# Substitutions in a minibinder against a plasmid maintenance system killer protein

The target was a plasmid maintenance system killer protein from Actinomycetes, or possibly one domain of it. Its site combined strands near both ends of the chain with adjoining loops and part of a helix.

Target sequence: MRILFEDDELQRVAEDASYIPKRWGSDIIKAYRKKIQILKGAVDERDLRAMRSLHLEQLKGDRAGTSSIRLNKQFRLILKFATNSDGRVVIVIEMVDYH

Starting minibinder, 65 residues: MRSYWEAATDTAFALYEFFSSRRARRLLRRYVRAIARAGSGEEIERFLRANEREVREVLEEARRQ

Folding the sequences together gives this model.
Amino acid sequence: MRILFEDDELQRVAEDASYIPKRWGSDIIKAYRKKIQILKGAVDERDLRAMRSLHLEQLKGDRAGTSSIRLNKQFRLILKFATNSDGRVVIVIEMVDYH
Amino acid sequence: MRSYWEAATDTAFALYEFFSSRRARRLLRRYVRAIARAGSGEEIERFLRANEREVREVLEEARRQ
């Protein structure tokens, strides 16, 4: 899928492998970059759903219309799926604490 | 048939092609935020109408460069 980012720093981390953000530790950034590559390689959310280790979830309440995937034991990545003329698109919204 | 959500997403990718332009980057963030946070097609439609002229100006300017 093609990817759009709501957060400038999350986009920079995804697109510049040499960038070292101060907001997050190296373990979570390594996990985040790995998940971004998985998102790039997937055709749509069905491919992601087939990867049970991602724990793709539809969210409810004030996050209704969004989904999440697991980054590690502590963090999830908030996503929204959309369509454009080229196919399915994923919007990376934010990284949130799982608890 | 093209939904308002599809139109907004296509516009975001058009702005993304001109990422070297500060105006296009700023407008891109506004579009991605709207797509991510809008709760209805009506909300997205209002957003598209409110920004249509600015998008046209920014893309025209960027394509001349």

The target's strands presented nonpolar Leu4, Val89, Ile91 and Ile93, while its loops and helix supplied polar Glu6, Asp8, Gln11, Glu15 and Asn84. The binder met this surface mainly through its first two helices. All structures and binding outcomes described here came from computation, not experiment. Each mutant was made from, and compared with, the best design so far.

## F19Y

Replacing Phe19, in a binder loop, with tyrosine had a positive predicted effect. Phenylalanine had only grazed target Gln11, whereas tyrosine rested against it, perhaps because the hydroxyl suited this polar patch. Elsewhere, the backbone of binder Ala36 gained a hydrogen bond to target Lys80. The substitution was kept.

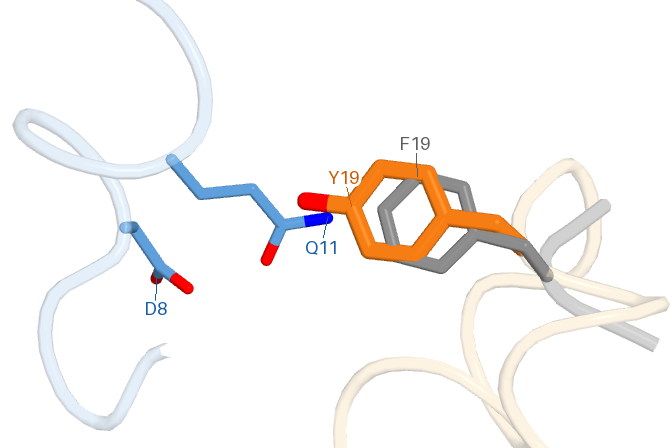
F19Y beside target Asp8 and Gln11, with the old side chain in gray, the new one in orange and target residues in blue. Only one of the repeated predictions is pictured each time, with dashes for its possible hydrogen bonds; the text goes by what most predictions agree on, which may be fewer bonds.

## E6D

With aspartate in place of Glu6 in the binder's first helix, the mutant ranked worse. Glutamate had lain against target Asn84 and Ser85 and hydrogen-bonded to the Ser85 backbone; aspartate merely brushed target Thr83 and Asn84. Since the charge was unchanged, shorter reach was the likely cause. Glutamate stayed.

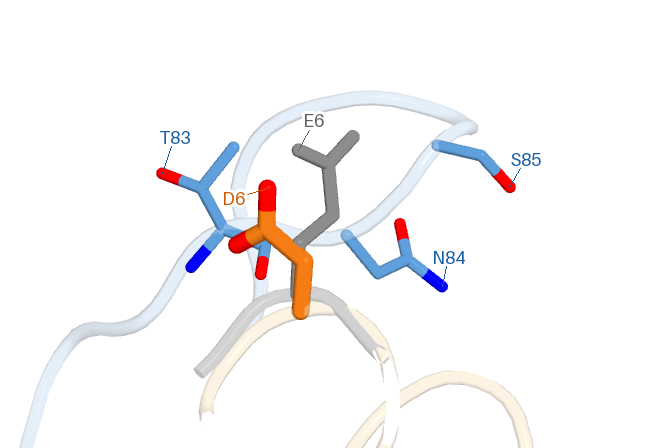
E6D with target Thr83, Asn84 and Ser85.

## A36R

When Ala36 in the binder's second helix became arginine, the modelled interface deteriorated sharply. Arginine kept the contacts with target Lys80 and Ile93 and added a salt bridge to target Glu6, but binder Ile35 lost its backbone hydrogen bond to Lys80. The bulkier side chain may have disturbed the seating of the helix, and alanine was retained.

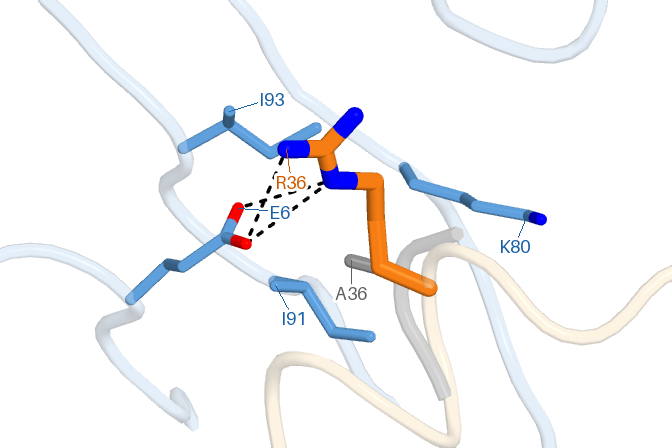
A36R with target Glu6, Lys80, Ile91 and Ile93.

## Y16K

The mutant with lysine for Tyr16, in the binder's first helix, was predicted to bind better. Tyrosine had hydrogen-bonded to target Gln11 and Glu15. Lysine instead formed a salt bridge with Glu15 and a hydrogen bond to the backbone of target Ile3, while binder Val32 gained contact with target Phe5. A flexible, positively charged side chain plausibly suited this acidic spot. Y16K was carried forward.

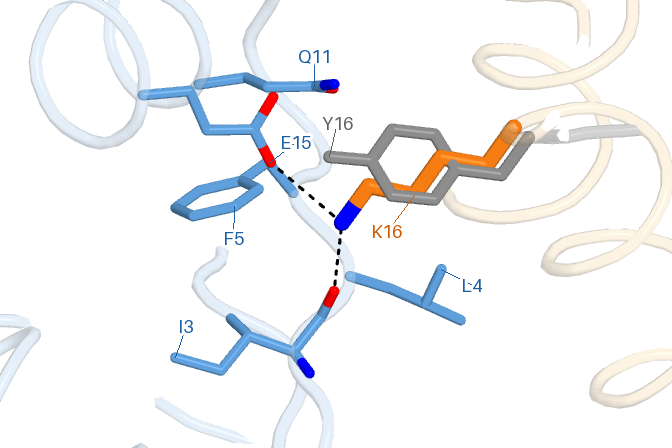
Y16K with target Ile3, Leu4, Phe5, Gln11 and Glu15.

## S21D

Changing Ser21, in a binder loop, to aspartate raised the predicted affinity. Neither residue made lasting contact with the target, so direct contacts did not explain the result. Binder Tyr19 did gain a hydrogen bond to target Asp8, suggesting an indirect effect on the loop. Aspartate was adopted.

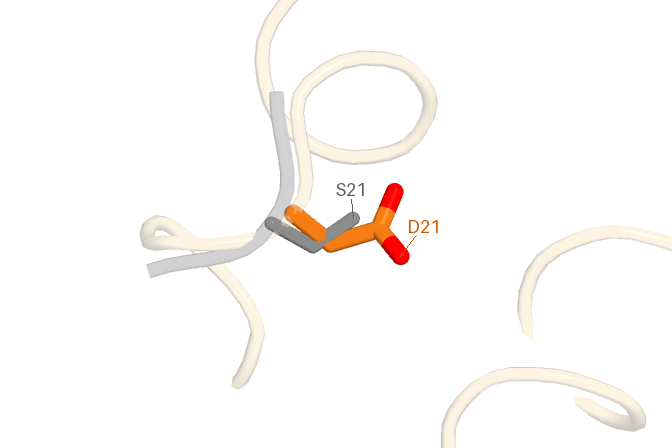
S21D, with no target residue near enough to be drawn.

## W5F

Phenylalanine in place of Trp5, in the binder's first helix, left the ranking essentially unchanged. Tryptophan had skimmed target Lys80 and Thr83, and phenylalanine skimmed only Thr83, so neither ring seemed to contribute much. Binder Arg25 gained contact with target Asp8 without evident benefit. Tryptophan remained.

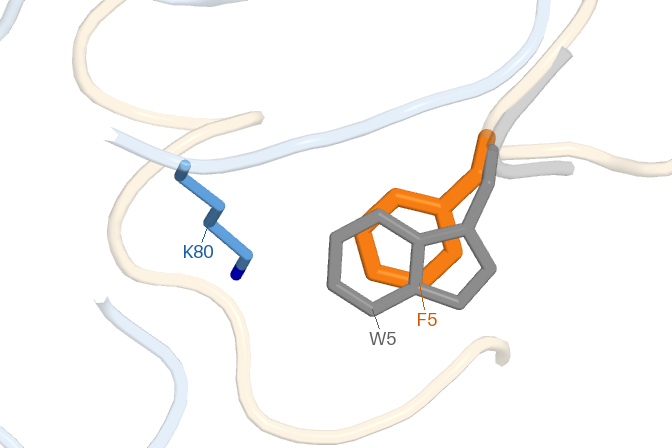
W5F with target Lys80.

## R29Q

The predicted effect of glutamine at Arg29, in the binder's second helix, was negative. Arginine had formed a salt bridge with target Asp8 and hydrogen bonds to target Gln11 and the Phe5 backbone. Glutamine only leaned on Asp8, probably lacking the charge and length for those polar contacts. The substitution was dropped.

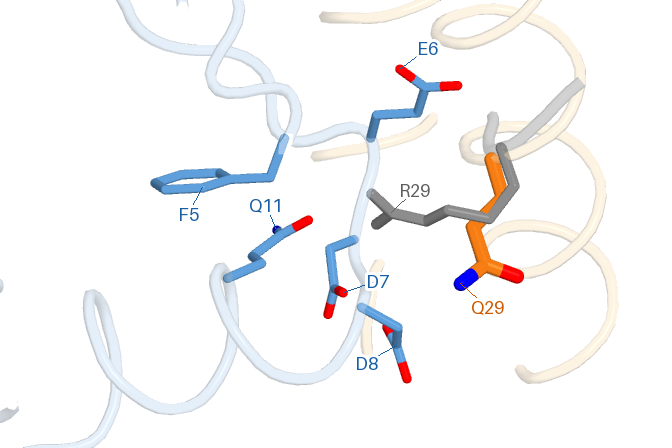
R29Q with target Phe5, Glu6, Asp7, Asp8 and Gln11.

## F13Q

Exchanging Phe13 in the binder's first helix for glutamine gave a mutant that ranked far worse. The ring had nestled among target Arg2, Ile3, Leu4, Asn84 and Val89. Glutamine touched Arg2 and hydrogen-bonded to Asn84, which apparently could not make up for the lost nonpolar packing. Phenylalanine was retained.

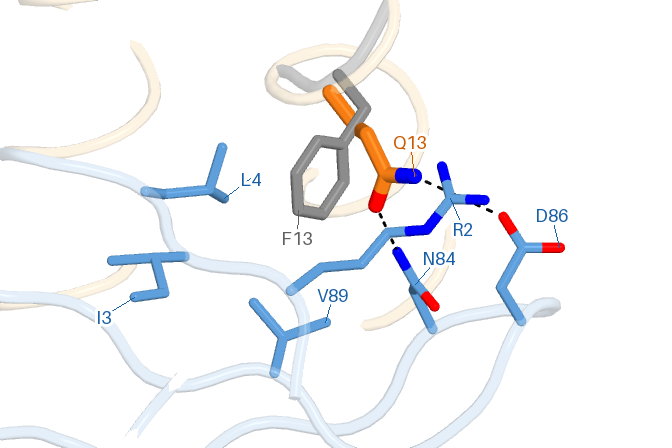
F13Q with target Arg2, Ile3, Leu4, Asn84, Asp86 and Val89.

## F13A

With alanine at the same binder position, predicted affinity was far lower. The binder could not be placed reliably on the target, leaving no new contacts to interpret. A methyl group presumably could not fill the space the ring had occupied beside target Leu4 and Val89. This mutant was discarded.

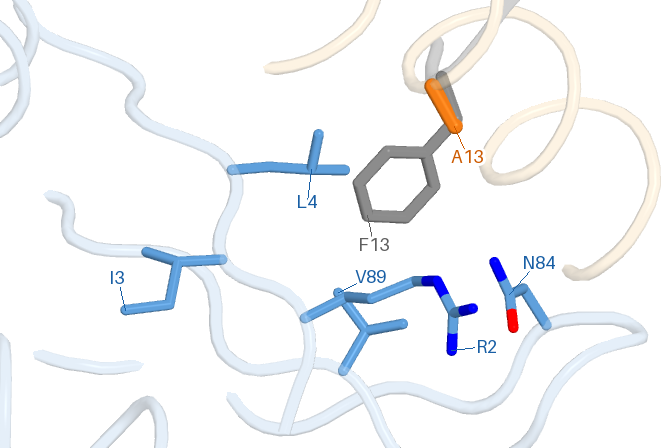
F13A with target Arg2, Ile3, Leu4, Asn84 and Val89.

## D10I

Isoleucine in place of Asp10, in the binder's first helix, had a strongly negative predicted effect. Aspartate had hydrogen-bonded to target Asn84 and Ser85, which isoleucine scarcely reached. Binder Thr9 lost its packing on target Asn84 and Val89, and binder Phe13 lost contact with Asn84. Despite new polar contacts from binder Glu6 and Arg33, the helix seemed to have lost an anchor on the target loop. Aspartate stayed.

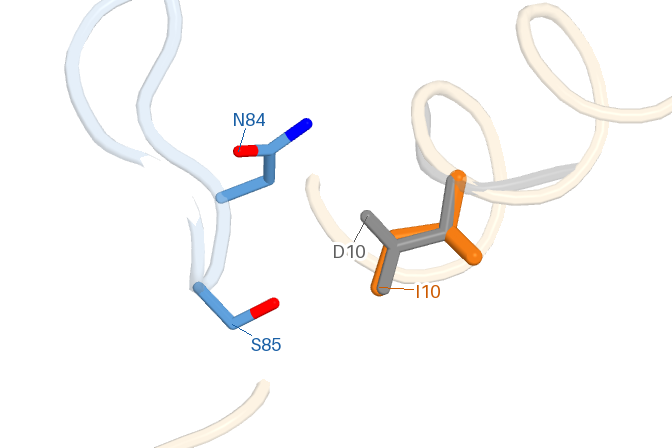
D10I with target Asn84 and Ser85.

## V32L

The modelled interface deteriorated greatly when Val32, in the binder's second helix, became leucine. Valine had fitted against target Leu4, Phe5 and Glu6; leucine traded Phe5 for target Ile91. Binder Ala12 also lost contact with target Leu4, and binder Phe13 and Lys16 with target Ile3. The longer side chain may have wedged the first helix away, and it was not kept.

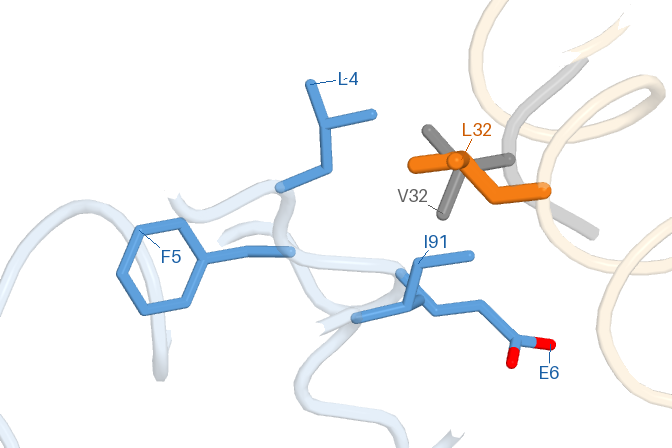
V32L with target Leu4, Phe5, Glu6 and Ile91.

## T9I

Replacing Thr9 in the binder's first helix with isoleucine improved the modelled interface. Both residues sat against target Asn84 and Val89, but isoleucine, branched like threonine and wholly nonpolar, probably matched Val89 better. Binder Arg25 gained contact with target Asp8, although binder Glu6, Asp10 and Phe13 gave up contacts along target Thr83 to Ser85. T9I was carried forward.

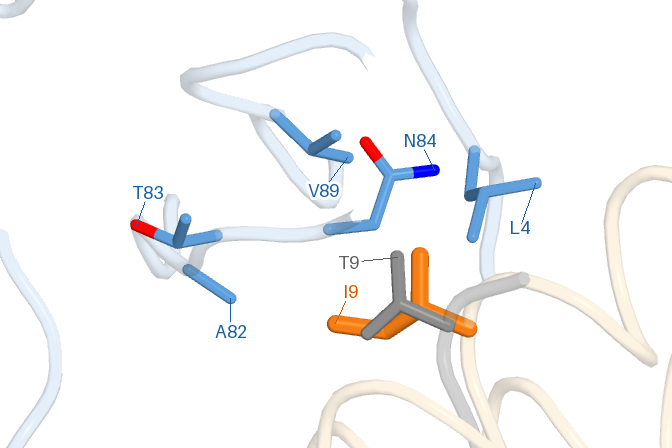
T9I with target Leu4, Ala82, Thr83, Asn84 and Val89.

## F13M

The mutant with methionine for binder Phe13 was predicted to bind worse. Methionine preserved packing with target Arg2, Leu4 and Val89 but missed Ile3. A flexible nonpolar chain appeared to be only a partial replacement for the flat ring, so phenylalanine remained.

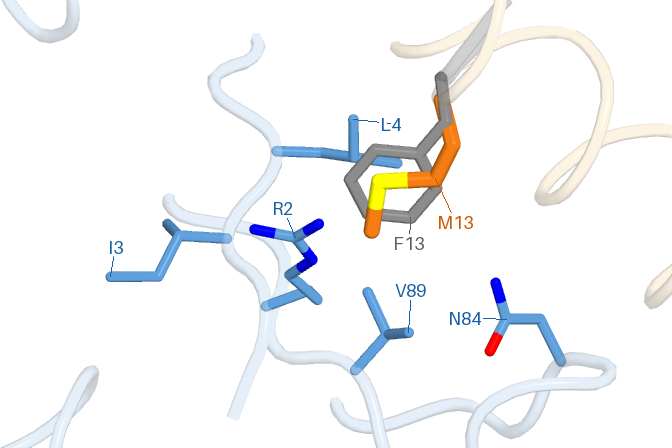
F13M with target Arg2, Ile3, Leu4, Asn84 and Val89.

## V32E

Glutamate at binder Val32 lowered the predicted affinity greatly. No dependable arrangement of the complex emerged. Valine had sat against target Leu4, Phe5 and Glu6, so a likely cause was the burial of a negative charge near another acid. The substitution was rejected.

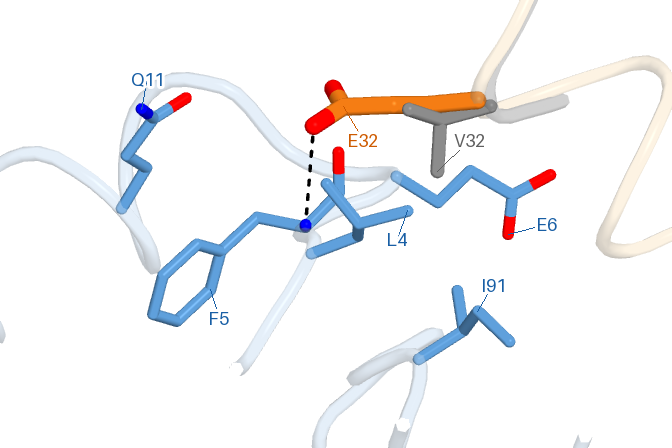
V32E with target Leu4, Phe5, Glu6, Gln11 and Ile91.

## F13W

With tryptophan replacing binder Phe13, the mutant ranked far worse. The larger ring still met target Arg2, Ile3 and Leu4, but not Val89. Binder Ile9 also lost Val89, and binder Lys16 lost its hydrogen bond to the target's Ile3 backbone, suggesting that excess bulk displaced the neighbours. Phenylalanine was kept.

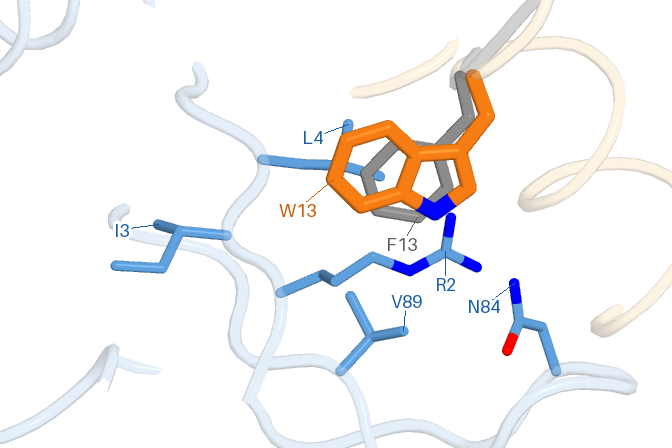
F13W with target Arg2, Ile3, Leu4, Asn84 and Val89.

## R25K

Lysine for Arg25, in the binder's second helix, had a roughly neutral predicted effect. Both residues lay against target Asp8, and lysine added a salt bridge to it. With the charge conserved, the attraction may have changed little. Arginine was left in place.

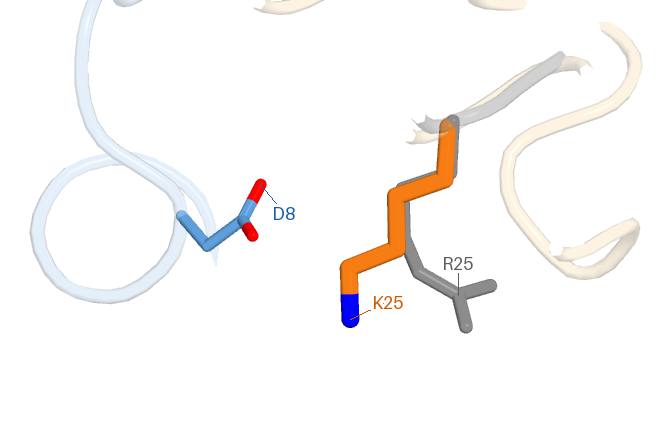
R25K with target Asp8.

## T9I, Y16K, F19Y and S21D together

The best design overall carried these four substitutions. It ranked far better than the starting design, and its interface was predicted with confidence.

Final sequence: MRSYWEAAIDTAFALKEFYSDRRARRLLRRYVRAIARAGSGEEIERFLRANEREVREVLEEARRQ

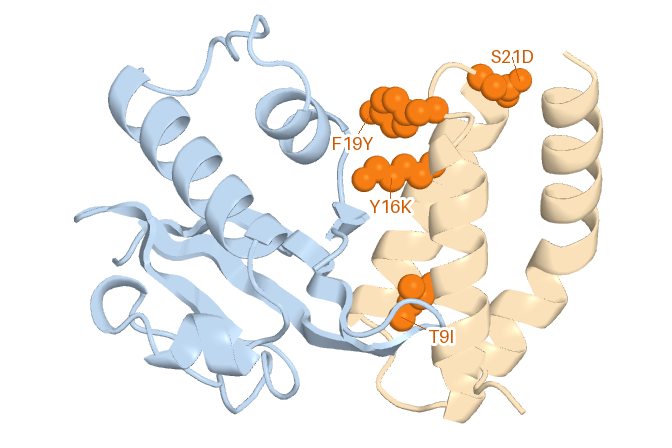
The final complex, with the target in pale blue, the binder in pale orange and side chains that differ from the start as orange spheres.

## What this target wants from a binder

The predictions favored a closely fitted nonpolar centre: binder Phe13 and Val32 against target Leu4, with binder Ile9 against target Val89. Beside it, they preferred small Ala36 on the binder over target Ile93, with the backbone of binder Ile35 bonded to target Lys80.

Around this centre, they favored binder Glu6 and Asp10 hydrogen-bonding to the target's Asn84–Ser85 loop, and positive charges at binder Lys16 and Arg29 facing target Glu15 and Asp8. Tyr19 and Asp21 were preferred in the binder's loop, while binder positions 5 and 25 tolerated conservative substitutions.

The changes to avoid were shrinking or enlarging binder Phe13, placing polar side chains at binder positions 13 or 32, adding bulk at 32 or 36, and removing the reach or polar bonding of 6, 10 and 29. An added salt bridge did not by itself ensure a better predicted interface.